# Side-chain changes in a nanobody against a DUF2442 protein

Target, a bacterial DUF2442 domain-containing protein: MNSLAIVEREAAASNVEVTEDELIVSLFDGRRISVPITWYPRLFHGTVEERSTYELMGRGTGIHWPLLDEDISVSGLLKGNPSFESERSLQNWLDDKAAKNSL

Starting nanobody: EVQLVESGGGVVQPGGSLRLSCAASGFTSGIVIMYWYRQAAGIERELIASIFSTGKANYVDSVKGRFTISRDNSENTMYLQMNSLRAEDTGLYYCASLSRSPRIPGGFTIYWGQGTLVTVSS

Computed backbone of the complex, before any changes:
Amino acid sequence: MNSLAIVEREAAASNVEVTEDELIVSLFDGRRISVPITWYPRLFHGTVEERSTYELMGRGTGIHWPLLDEDISVSGLLKGNPSFESERSLQNWLDDKAAKNSL
Amino acid sequence: EVQLVESGGGVVQPGGSLRLSCAASGFTSGIVIMYWYRQAAGIERELIASIFSTGKANYVDSVKGRFTISRDNSENTMYLQMNSLRAEDTGLYYCASLSRSPRIPGGFTIYWGQGTLVTVSS
Repeated sequence: MNSLAIVEREAAASNVEVTEDELIVSLFDGRRISVPITWYPRLFHGTVEERSTYELMGRGTGIHWPLLDEDISVSGLLKGNPSFESERSLQNWLDDKAAKNSL
Repeated sequence: EVQLVESGGGVVQPGGSLRLSCAASGFTSGIVIMYWYRQAAGIERELIASIFSTGKANYVDSVKGRFTISRDNSENTMYLQMNSLRAEDTGLYYCASLSRSPRIPGGFTIYWGQGTLVTVSS
């Protein structure tokens, strides 16, 4: 038996909810984490459909939003890591988003 | 303390113009993006325009060609010039700003004003 597996009842997402104000992640171990949505500006700028369209990666250790091309690790979330995206990268992404959709 | 104060709202006839202002104060770091949102009665608040510190602006289709967002970084003030106003432009107009958080390195914080009312009616 691998003793690291017992210690590693790791924080993995079982459910993800994005509201107007918050990203809310429920974990398999029973914890819920809520952070401001503006920590992840791509989520803040997303439509309801874009925010709600996500995929759990690595059995829930990562969350991917395909319509926003955003990735968040659960371990990073627990450490209080916001998006480290540069202002230039965010501007480019918003410009591309506006060109593809009416904003 | 951080504050956003909107002004310039009022009553105007269809086809008229208004210029909204948003004065920002108390920011210790630069404001990355400034936004104008509007909220009509019974409807969720909607983004209508945004502008980066570089001056790059984005608009929703319903206001393109009629509204112009601008910012004066030296005065920390943002503007919305609204031309060719229509009855459907009636609503409460909110200024918002996205800036780096001094408390959460790498993070962003949104700040909101209290809104200024625009009424387009004859």

The site is largely helical. In one part, target T38, W39, P41, F44 and H45 offer rings and other packing surfaces, joined by P82 from a loop. In another, target E87, Q91 and D95 place polar groups beside L90 and L94. The nanobody meets the first part mainly with its CDR3 loop and the second mainly with CDR2. Numbering is sequential along each chain and follows no antibody scheme.

All structures and effects on binding described here are computed, and none comes from a laboratory measurement. Each candidate is made from the running best, initially the starting nanobody, and compared with it.

## L98K+I104Y

Both changes fall in CDR3, where L98 rests against target T38 and I104 against target W39 and P82. Predicted affinity decreases sharply, and the nanobody cannot be placed reliably. Burying a lysine charge where leucine sat may be costly, but the effects of the two changes cannot be separated.

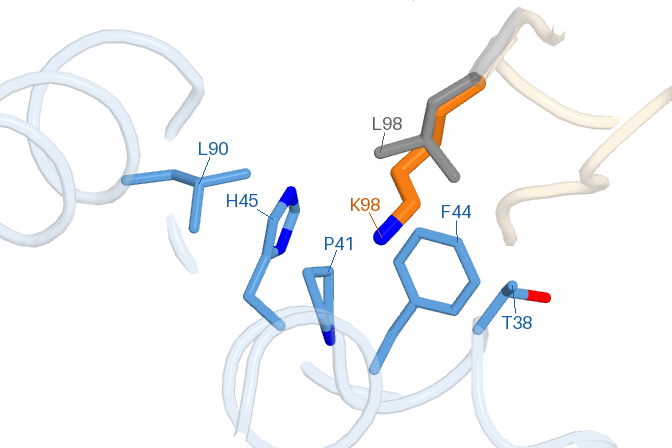
L98K, overlaid on the earlier pose, with the old side chain gray, the new one orange and target T38, P41 and F44 blue. Here and below, any dashes link polar atoms that lie close in one sampled model; the text follows the consensus of the predictions, so the two can differ.

## Y59H+L98W

Y59 in CDR2 has no consistent target contact, while L98 lies against target T38. The calculation strongly disfavors the pair and gives no dependable complex. Crowding by tryptophan is a plausible cause, although an effect of H59 on the nanobody itself remains possible.

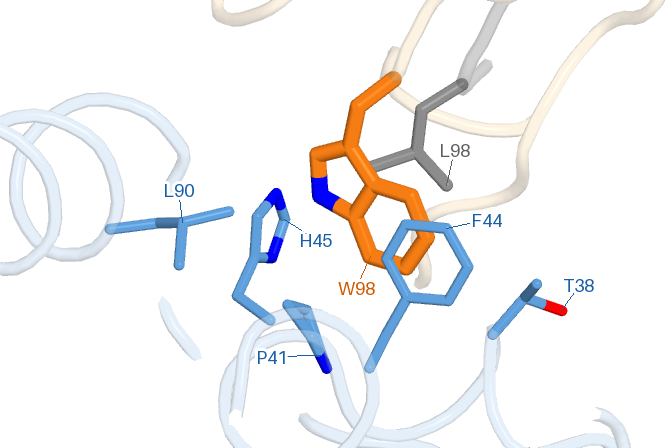
L98W near target T38, P41, F44 and H45.

## Y35T

Y35 in CDR1 lies against target F44 and H45 and hydrogen-bonds to H45. With threonine, predicted affinity decreases greatly, and the binding geometry becomes uncertain. Threonine keeps a hydroxyl, but it lacks the aromatic face and is probably too short to reach the same partners.

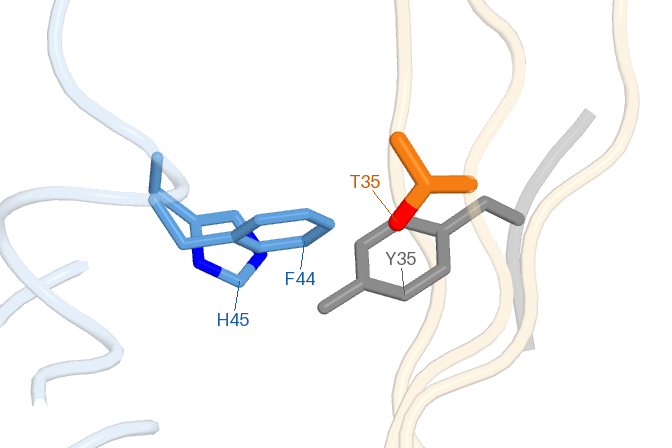
Y35T beside target F44 and H45.

## F108Y+I110W

In CDR3, F108 touches target T38 and P41, and its backbone hydrogen-bonds to T38. Nearby I110 contacts target T38 and F44. This candidate is strongly disfavored by the calculation, with no trustworthy placement. Both replacements add bulk, which may exceed the room around target T38.

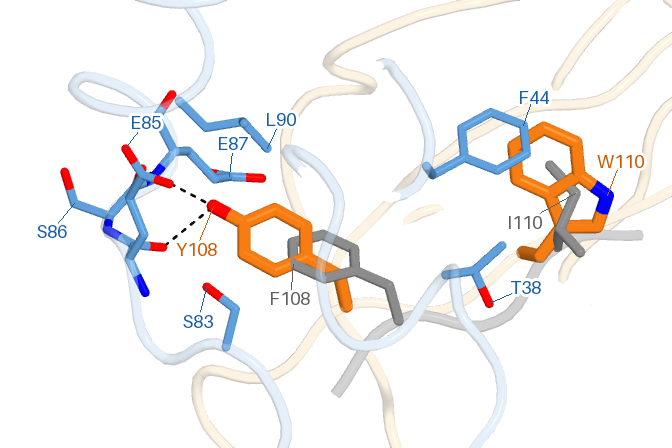
F108Y+I110W with target T38, F44, E87 and L90.

## K56H+F108L

K56 in CDR2 lies along target Q91 and D95, forming a salt bridge with D95. F108 contacts target T38 and P41. Predicted affinity increases, and this candidate becomes the running best.

H56 keeps both neighbors and trades the salt bridge for a hydrogen bond to target D95. L108 retains the backbone bond to target T38 without the ring's packing. Elsewhere, binder N58 and K64 gain hydrogen bonds to target D95 and S102, respectively, and binder R100 exchanges a bond to the target E85 backbone for a salt bridge with E87. These scattered shifts suggest that the interface settles differently, though this candidate alone cannot show which change is responsible.

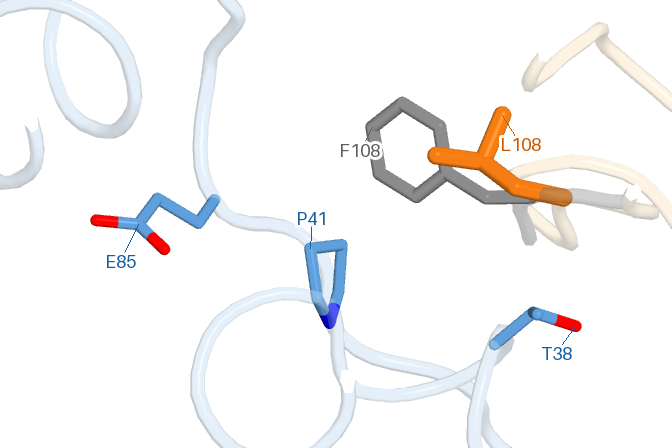
F108L near target T38, P41 and E85.

## I104V

In the new running best, I104 contacts target W39. Shortening it to valine leaves predicted affinity essentially unchanged, so isoleucine stays. V104 touches both target W39 and P82, and the smaller branched side chain apparently covers this nonpolar surface about as well.

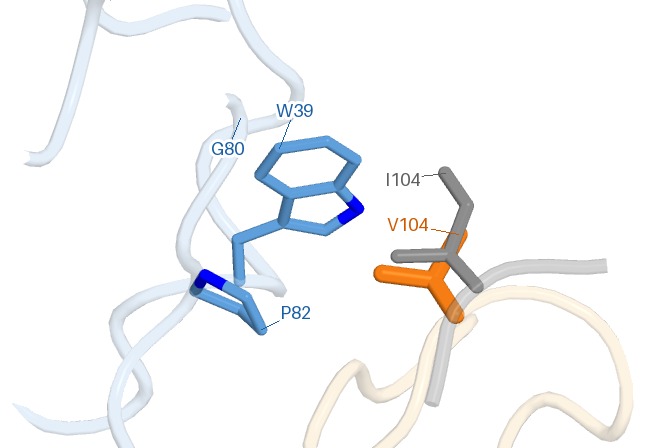
I104V beside target W39, G80 and P82.

## L108F

This change restores phenylalanine in place of L108, whose backbone bonds to target T38. Predicted affinity decreases, and leucine is retained. F108 keeps the bond and regains contact with target P41, but binder F52 loses contact with target L90. With H56 present, leucine is thus preferred, perhaps because the ring's local fit compromises the seating of CDR2.

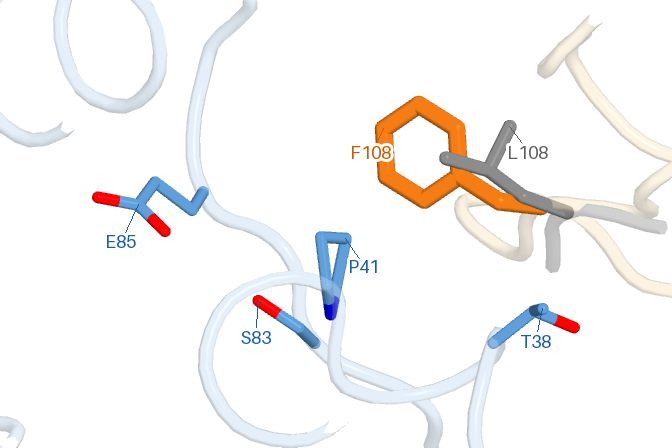
L108F near target T38, P41, S83 and E85.

## G107A

G107 in CDR3 only grazes target P82. Alanine is favored by the calculation and joins the running best. It rests against both target W39 and P82, suggesting that its methyl group fills vacant space beside the two rings. Alanine may also make the loop less flexible.

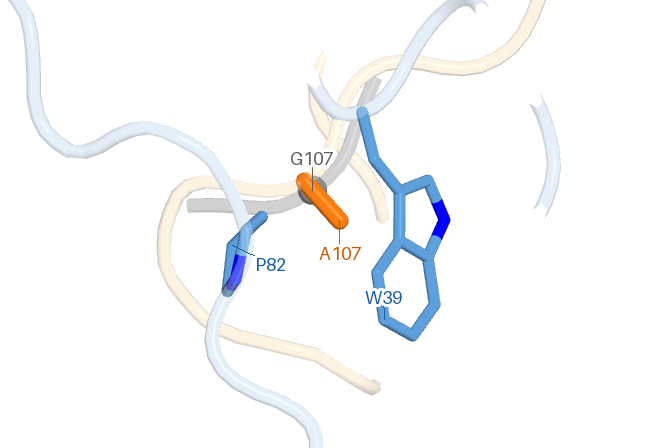
G107A beside target W39 and P82.

## A107W

Tryptophan replaces the alanine lying against target W39 and P82. Predicted affinity holds about level, and A107 stays. W107 keeps both contacts and hydrogen-bonds to the backbone of target G80. Binder L108 gains packing against target T38, while binder I104 loses its contact with target W39. The position has room for a large residue, but gains and losses may cancel.

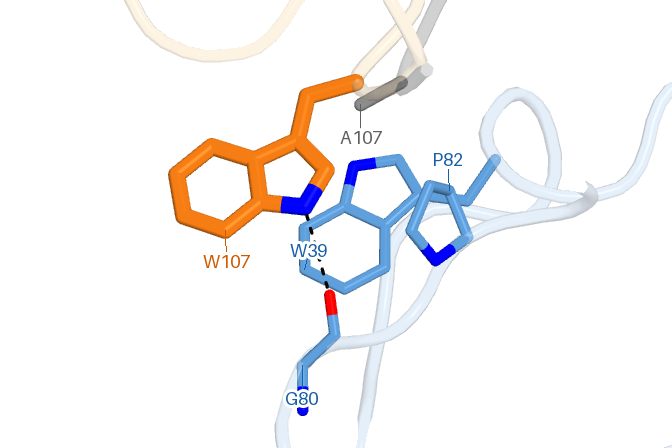
A107W with target W39, G80 and P82.

## L108Q+I110T

L108 supplies the backbone bond to target T38, and I110 sits against target T38 and F44. A large decrease in predicted affinity follows, leaving no reliable contacts to inspect. Glutamine could still make a backbone bond, so the loss of nonpolar surface at one or both positions is a likelier explanation.

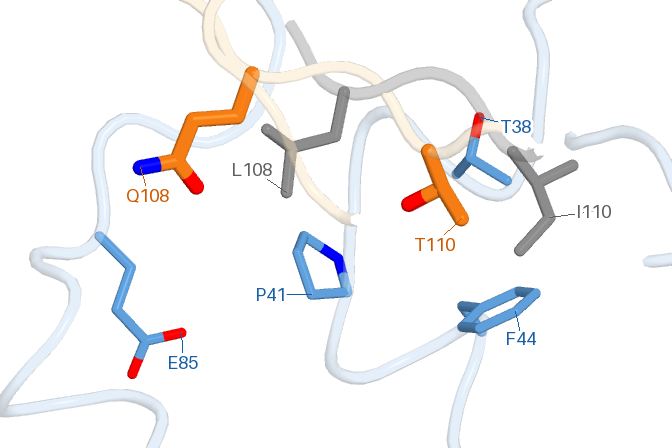
L108Q+I110T near target T38, P41 and F44.

## S53H+I104F

In the running best, S53 in CDR2 hydrogen-bonds to target E87, and I104 touches target W39. The calculation shows no clear preference, and neither change is kept. H53 merely brushes target E87, binder T54 loses its bond to target Q91, and F104 maintains the contact with W39. Either these hydrogen bonds contribute little or the phenylalanine offsets their loss.

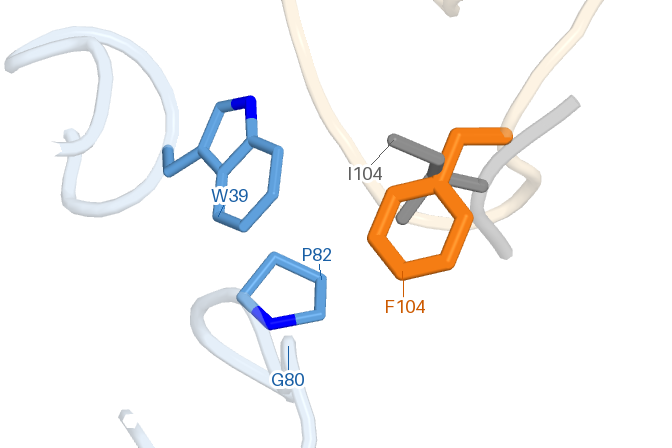
I104F beside target W39, G80 and P82.

## L98F

L98, which lies against target T38, becomes phenylalanine. The calculation strongly disfavors this candidate and finds no convincing arrangement of the partners. Because both residues are hydrophobic, the difficulty is probably shape: a broad, rigid ring may not fit where branched leucine does.

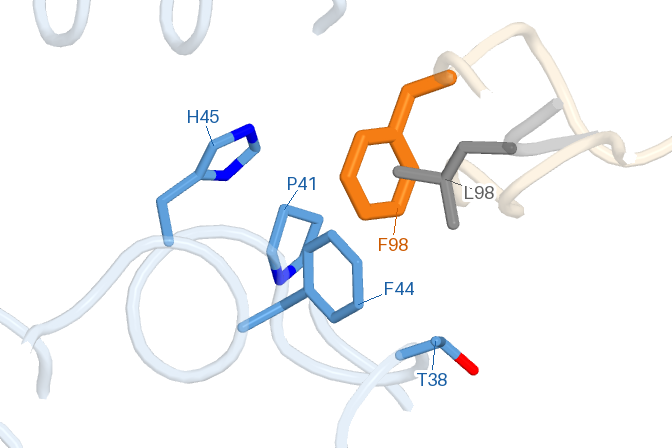
L98F near target T38, P41, F44 and H45.

## L98D

Aspartate replaces the same leucine beside target T38. Predicted affinity decreases steeply, and the complex is poorly defined. Excess bulk cannot explain this result, but a carboxylate is costly to remove from water. Together with the other replacements here, it suggests a need for both moderate size and nonpolar character.

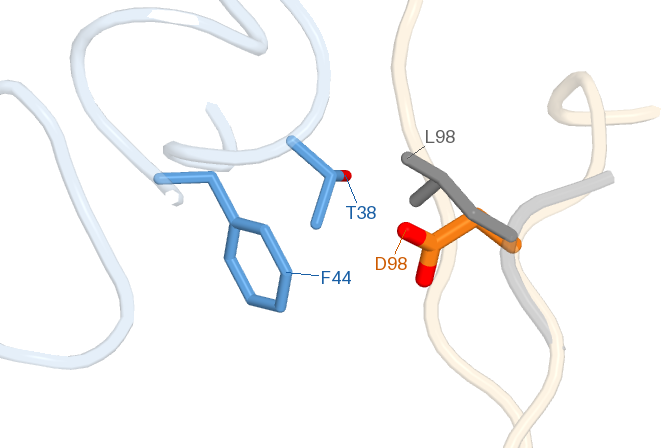
L98D, overlaid on the earlier pose, with target T38 and F44.

## T54S

T54 in CDR2 hydrogen-bonds to target Q91. Serine makes no appreciable difference to predicted affinity, so threonine remains. S54 forms the same bond, which suggests that the threonine methyl group adds little.

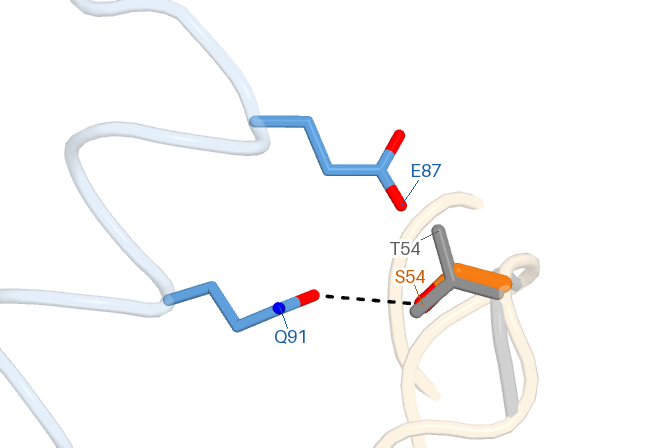
T54S beside target E87 and Q91.

## F52N+I110N

F52 in CDR2 spreads across target E87, L90, Q91 and L94, while I110 meets target T38 and F44. The pair is heavily disfavored by the calculation, and no credible binding mode emerges. Small polar amides probably substitute poorly for hydrophobic packing, although the share due to F52N is unknown.

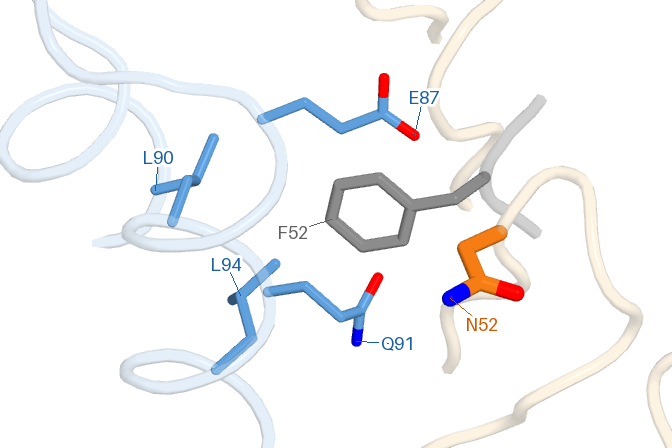
F52N with target E87, L90, Q91 and L94.

## I110W

I110, in contact with target T38 and F44, is here changed alone. Predicted affinity decreases greatly, with no secure placement of the nanobody. Tryptophan is probably too large, and it could by itself account for the result of F108Y+I110W. The paired changes to threonine and asparagine are also consistent with a preference for a compact hydrophobic residue.

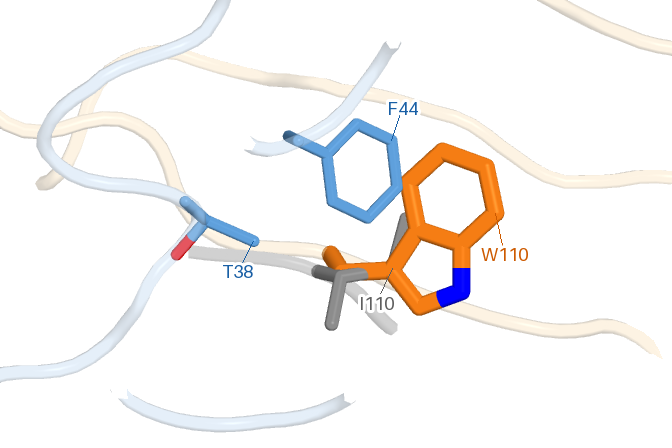
I110W beside target T38 and F44.

## L108P

Proline replaces L108, the residue whose backbone hydrogen-bonds to target T38. The calculation strongly disfavors it, and the resulting contacts are uncertain. Proline lacks an amide hydrogen and restricts backbone geometry, so it may remove the bond directly or bend CDR3 out of position.

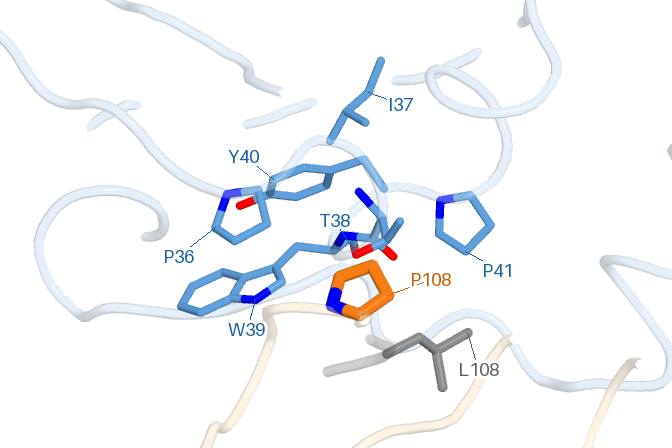
L108P, overlaid on the earlier pose, near target T38, W39 and P41.

## The resulting design

The best design overall carries K56H+G107A+F108L: EVQLVESGGGVVQPGGSLRLSCAASGFTSGIVIMYWYRQAAGIERELIASIFSTGHANYVDSVKGRFTISRDNSENTMYLQMNSLRAEDTGLYYCASLSRSPRIPGALTIYWGQGTLVTVSS

Its predicted affinity is much higher than that of the starting nanobody, and its interface is modelled with moderate confidence.

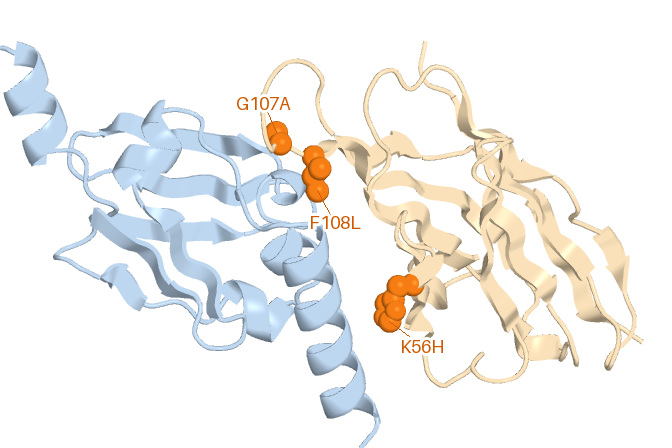
The whole final complex, with the target pale blue, the binder pale orange and the side chains that differ from the start as orange spheres.

## What this target asks of a binder

The predictions favor a close, mostly nonpolar fit around target T38, F44 and H45. On the binder, this means tyrosine at 35, medium-sized aliphatic residues at 98 and 110, and leucine at 108 with its backbone free to bond to target T38. Beside target W39 and P82 there is more latitude: binder position 107 does better with alanine than glycine and also accepts tryptophan, while 104 accepts isoleucine or valine.

Along the target helix bearing E87 to D95, the favored design uses binder F52 for packing, H56 and N58 for hydrogen bonds to target D95, and R100 for a salt bridge with target E87, although their separate contributions are not established. Threonine and serine serve equally at binder position 54.

The calculations argue against charge or aromatic bulk at 98, tryptophan at 110, threonine at 35 and proline at 108. They also disfavor paired polar replacements of I110 with either F52 or L108. An added contact appears useful only when the rest of the interface keeps its fit.